Researcher: The target is the Divergent AAA domain protein from Bacteroidales, possibly just one domain of it: MSLVSTLKNNVLSLKEIMERLSLTGRDNFITGYLNPAMKDGLIEQTHPENPKHPKQKYRLTDKGKDLLKQ

The starting design is a 79-residue minibinder: QNSIEKALSSGEFSSESAAMVLILYIFEIFDEKGDKKLAKQIAKMAIKFYKDEFKKNPKDSIKQIIKMFEKALKEIEKN

Backbone model:
């Protein structure tokens, strides 16, 4: 069984991702990386009904996981 | 690993989108599985892949992607 098939759909906030990557420039990260990945259907928001939800987090979609499995 | 490299080479997704998938994957492996060794291996593979892409197409966006993985690798090694 591949490692990918055991993924638990970990969720991370924007702050958590940026801090671990030592990034600044929240808007540049959103427009340059986060939005394109969501547009491609590879990552998704936990609260898609409210994009500015105060507890918003991000996770891999099934399509994103499939990219890792192939 | 080979499937990741194949998907990255297909051109179906932008370098930025694929990098986000790999970043979230690395963090899940490290955070949820505790598999520091595998998380490091994937980060190093991504660095190598994007350095090779930079040689073919020296875009600033690819340089930034390499830096992101280098910082992720440092965080993994620190913990």

Where do they meet?

Modeller: Binder helix 2 lies across a largely hydrophobic target surface that includes Ile17, Leu21, Tyr33, Leu42 and Leu60, with polar Asn10, Arg20 and Asp40 around it. Binder helix 1 reaches the target's Leu67 and Leu68, and helix 4 runs past its Arg20 to Leu23. All structures and binding changes here are computed predictions, not laboratory measurements.

Researcher: What does Tyr25Phe do in binder helix 2?

Modeller: Predicted binding is about the same. Tyrosine touches the target's Leu7 and Leu68; phenylalanine keeps both and adds Leu3 and Val4. The hydroxyl seems dispensable among these nonpolar neighbours, but the starting design remains the current lead.

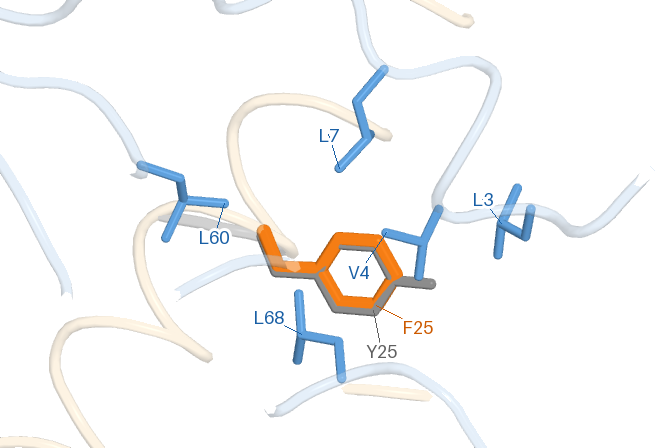
Tyr25Phe near target Leu3, Val4, Leu7 and Leu68, with the old side chain gray, the new one orange and target residues blue. These views use one predicted model apiece and draw its polar contacts as dashes; only those that persist from model to model count as bonds in the text.

Researcher: And Lys71Arg, in helix 4?

Modeller: No real change in binding is predicted. Arginine keeps the positive charge and the contact with target Leu21, but loses lysine's contact and backbone hydrogen bond with Ser22, which apparently matter little.

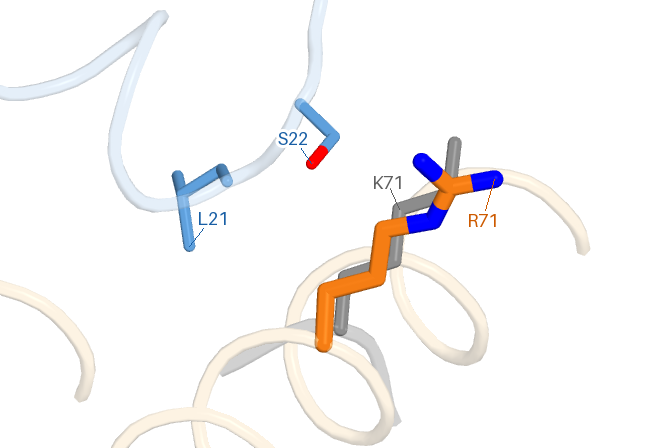
Lys71Arg beside target Leu21 and Ser22.

Researcher: How does Glu32Gln fare in helix 2?

Modeller: It is predicted to bind about as well. The neutral amide keeps glutamate's contact with target Asn10 and adds a hydrogen bond to it, as does binder Asp31. Such bonds may merely replace bonds to water.

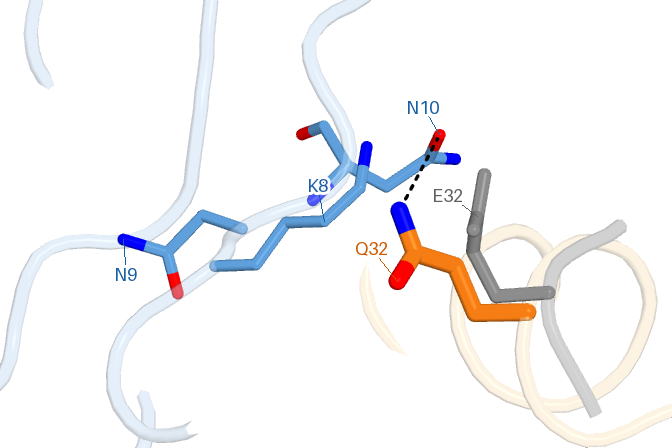
Glu32Gln with target Lys8, Asn9 and Asn10.

Researcher: What about its neighbour, with Lys33Glu?

Modeller: Binding is predicted to hold steady. Lysine rests against target Thr6, while glutamate hardly reaches it. Tolerance of a reversed charge suggests a peripheral position.

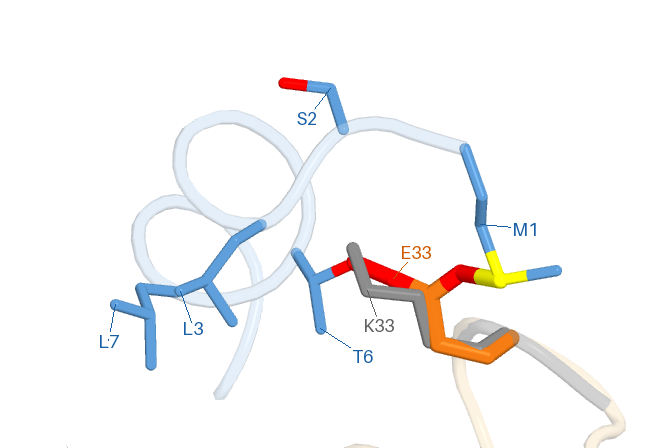
Lys33Glu near target Leu3, Thr6 and Leu7.

Researcher: What happens with Glu75Trp in helix 4?

Modeller: This edit is predicted to strengthen binding, and it joins the current lead. Glutamate touches target Arg20 and forms a salt bridge with it; tryptophan keeps the contact without the bridge. A broad aromatic ring can lie against arginine's chain and flat charged group, which may be worth more than an exposed ion pair. Helix 1 contacts also shift, with binder Ile4 meeting target Leu67 as Ala7 draws away.

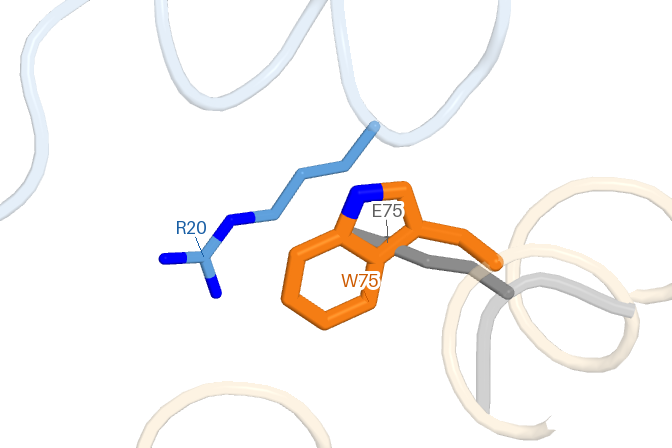
Glu75Trp beside target Arg20.

Researcher: With Trp75 in place, what does Leu24Met do in helix 2?

Modeller: It leaves predicted binding essentially unchanged. Both side chains touch the target's Ile17, Ile43 and Leu60, and methionine trades Arg59 for Leu12. This hydrophobic patch seems to accept either, so leucine stays.

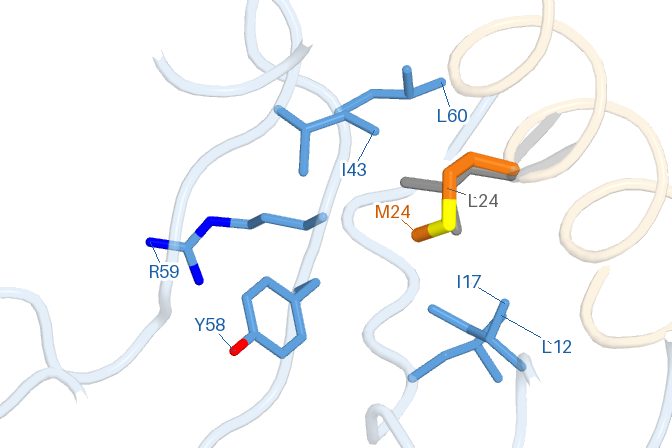
Leu24Met among target Leu12, Ile17, Ile43, Arg59 and Leu60.

Researcher: And Ala7Phe, in helix 1?

Modeller: The design is predicted to bind better and becomes the current lead. Alanine only grazes target Leu67, whereas phenylalanine lies against both Leu67 and Leu68, probably covering greasy surface that a methyl group cannot. Binder Ser3 also gains a hydrogen bond to the target's Leu68 backbone, though a few contacts elsewhere drop away.

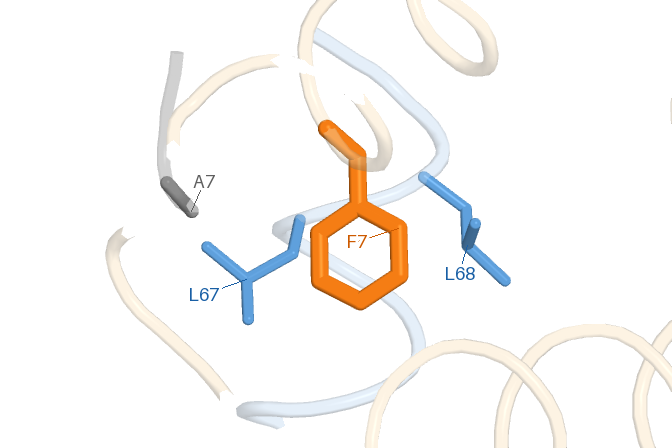
Ala7Phe with target Leu67 and Leu68, the old binder overlaid on the new pose.

Researcher: On the design carrying Phe7 and Trp75, what about Glu32Ser?

Modeller: The prediction is for similar binding. Serine swaps glutamate's close contact with target Asn10 for a hydrogen bond. As with glutamine, that bond brings no evident benefit.

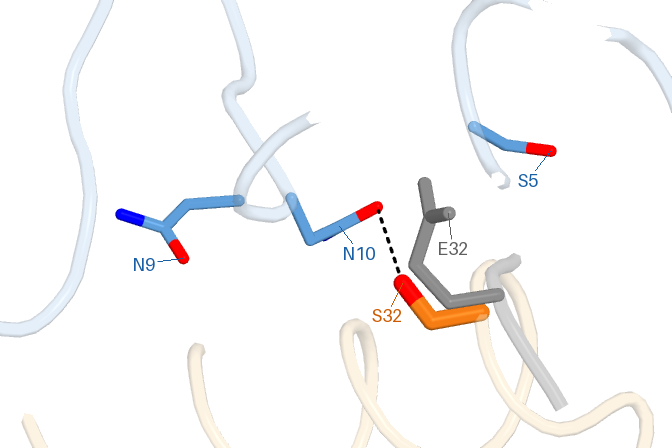
Glu32Ser near target Ser5, Asn9 and Asn10.

Researcher: Does Ser3Ala, in helix 1, change anything?

Modeller: Predicted binding hardly moves. Alanine still touches target Gln70 but loses serine's hydrogen bond to the Leu68 backbone. That suggests the previous gain owes more to the Phe7 ring than to this bond.

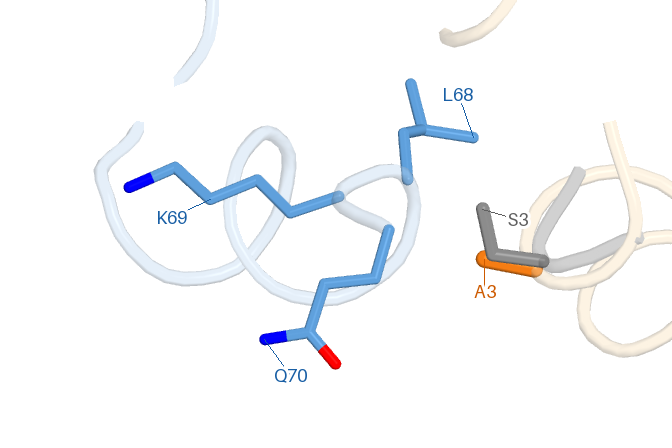
Ser3Ala beside target Leu68, Lys69 and Gln70.

Researcher: What comes of Lys71Asn in helix 4?

Modeller: It is predicted neither to strengthen nor to weaken binding. Asparagine keeps lysine's contacts with target Leu21 and Ser22 and adds a hydrogen bond to the Leu21 backbone. Neither length nor positive charge appears necessary here.

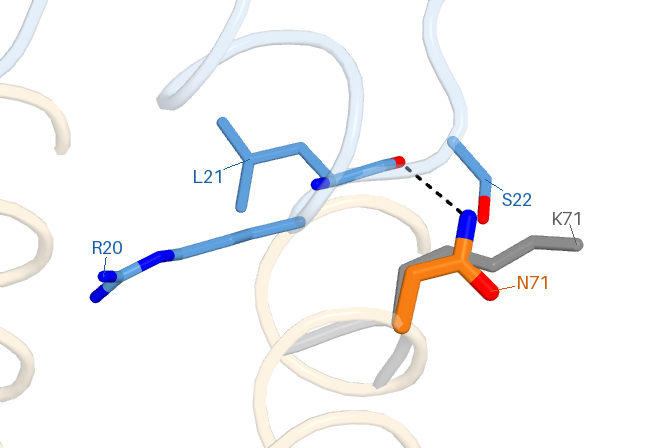
Lys71Asn with target Arg20, Leu21 and Ser22.

Researcher: And Glu16Gln, in helix 2?

Modeller: This is predicted to bind much like the current lead. Both side chains lean on target Tyr33 and have nearly the same shape, so the charge seems incidental.

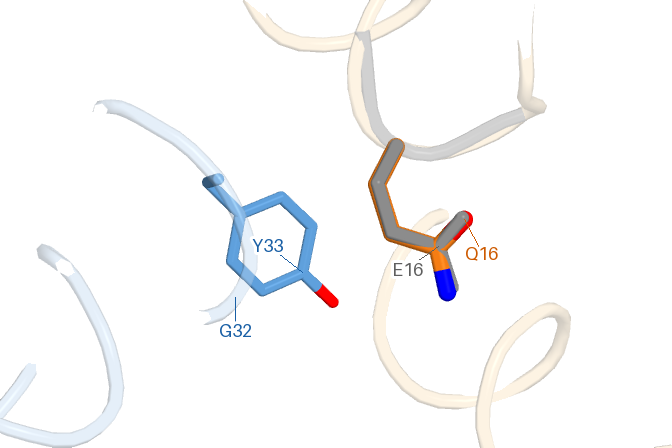
Glu16Gln beside target Gly32 and Tyr33.

Researcher: The next step is Phe13Tyr, in the loop before helix 2.

Modeller: Predicted binding stays level. Either ring touches the target's Asp40, Leu42 and Leu67, and the added hydroxyl finds no hydrogen bond across the interface.

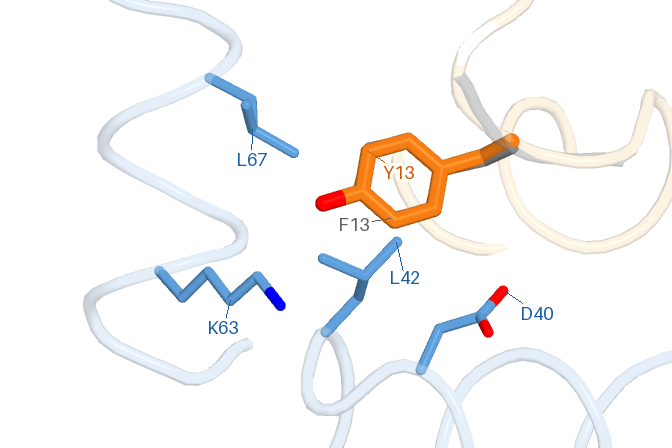
Phe13Tyr among target Asp40, Leu42, Lys63 and Leu67.

Researcher: And Phe13Val at the same spot?

Modeller: That too is predicted to make little difference. Valine retains only target Leu42. Binder Ser17 also loses its hydrogen bond to target Pro36, and binder Met20 its contacts with Leu34 and Ala37. The contacts don't explain why these losses cost so little.

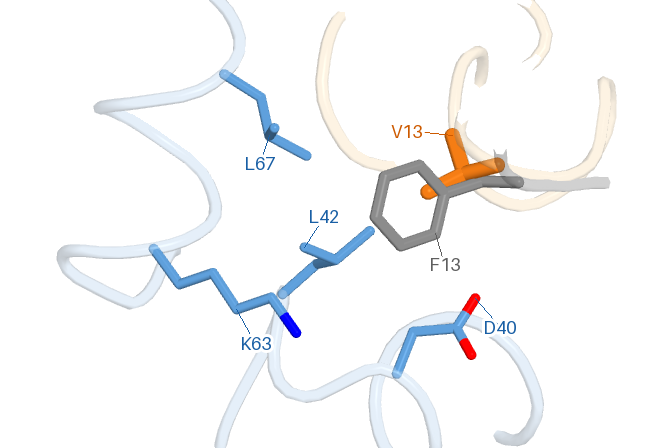
Phe13Val among target Asp40, Leu42, Lys63 and Leu67.

Researcher: What does Ser17Phe do in helix 2?

Modeller: It is predicted to bind far worse, so serine stays. Serine hydrogen-bonds to the target's Asp40 and to the backbone of Pro36 and Ala37. Phenylalanine touches all three, plus Leu42, but makes none of those bonds. Binder Phe13 and Val21 also lose target Leu67 and Leu68, respectively. The ring probably crowds a tight spot and leaves polar groups unpartnered, though this edit cannot separate the two effects.

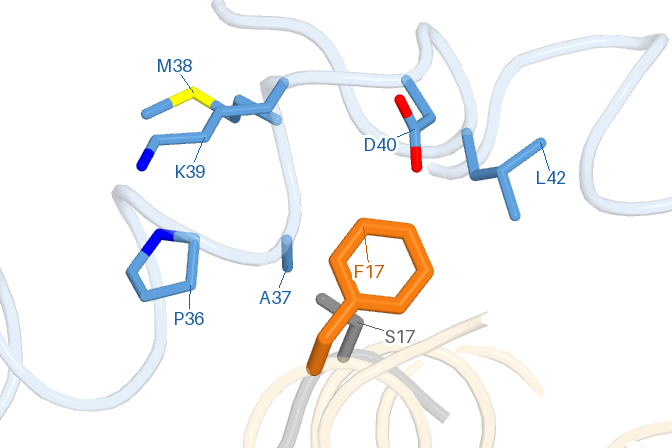
Ser17Phe with target Pro36, Ala37, Asp40 and Leu42.

Researcher: How about Glu32Leu, further along that helix?

Modeller: No appreciable shift in binding is predicted. Leucine touches target Asn9 as well as glutamate's partner, Asn10. Charged, polar and hydrophobic side chains all fare alike here, suggesting a permissive rim.

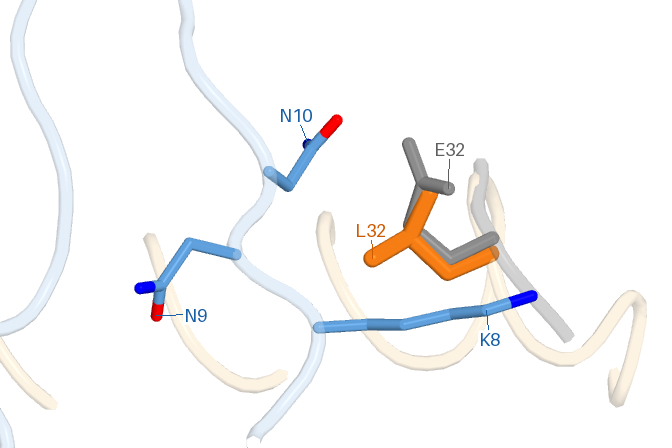
Glu32Leu near target Lys8, Asn9 and Asn10.

Researcher: And Leu22Met, also in helix 2?

Modeller: The design is predicted to bind about equally well. Both residues only brush target Leu68, so the position seems marginal to the interface. A few contacts appear elsewhere without evident benefit.

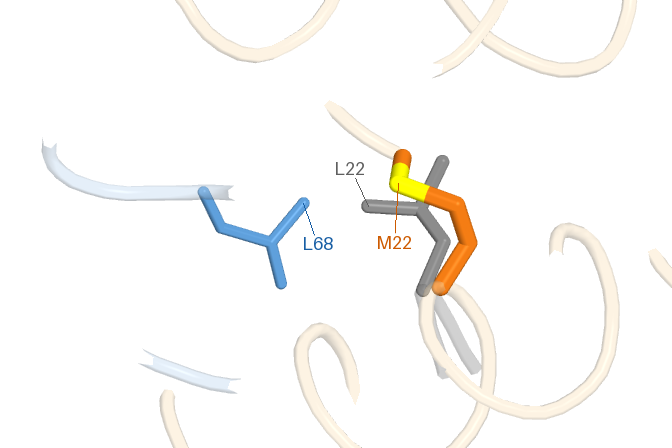
Leu22Met near target Leu68.

Researcher: What follows from Ile65Leu in helix 4?

Modeller: Predicted binding is little altered. Leucine sits against target Tyr33, which isoleucine scarcely reaches, but this reshaping probably covers little extra surface.

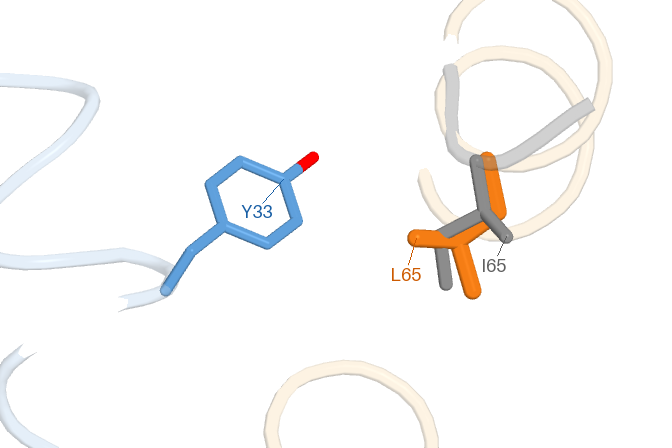
Ile65Leu beside target Tyr33.

Researcher: And Ala72Ile in the same helix?

Modeller: It is predicted to leave binding much as it is. Alanine skims target Arg20 and Leu21, while isoleucine makes firmer contact with Leu21. Binder Phe27 loses that same leucine, so the edit may just redistribute contacts.

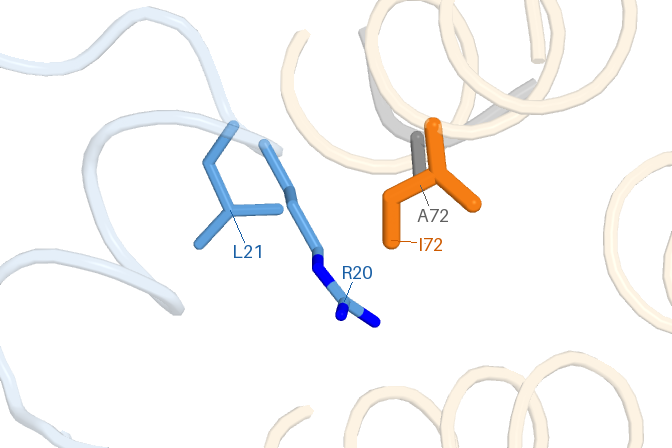
Ala72Ile near target Arg20 and Leu21.

Researcher: Which design comes out best overall?

Modeller: Ala7Phe/Glu75Trp is predicted to bind far better than the start, with a confidently modelled interface. Its sequence is: QNSIEKFLSSGEFSSESAAMVLILYIFEIFDEKGDKKLAKQIAKMAIKFYKDEFKKNPKDSIKQIIKMFEKALKWIEKN

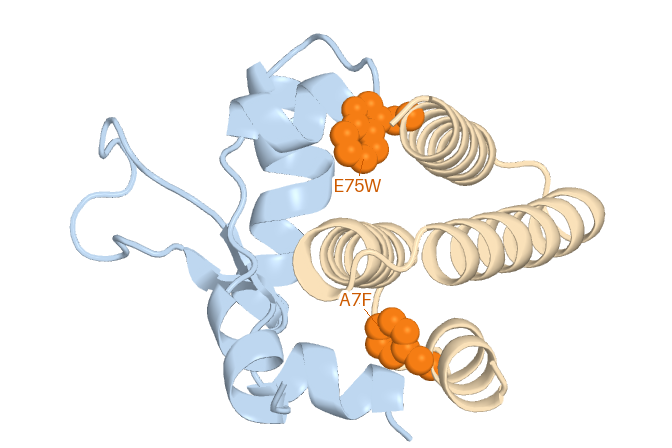
The final complex, with the target pale blue, the binder pale orange and the changed side chains, Phe7 and Trp75, as orange spheres.

Researcher: So what does this target want from a binder?

Modeller: The predictions favor a hydrophobic helix 2 face flanked by aromatics. Binder Met20, Val21, Ile23, Leu24, Tyr25 and Phe27 cover the target's nonpolar surface, although only positions 24 and 25 are varied here, each tolerating a similar side chain. On the flanks, the predictions favor binder Phe7 against target Leu67 and Leu68, and binder Trp75 against target Arg20, which keeps a salt bridge to binder Asp31.

At binder position 17, they favor small, hydrogen-bonding serine facing target Pro36, Ala37 and Asp40, and argue against a bulky ring. Binder positions 3, 13, 16, 32, 33 and 71 tolerate the changes tried, and extra hydrogen bonds at 32 or 71 bring no predicted gain in binding.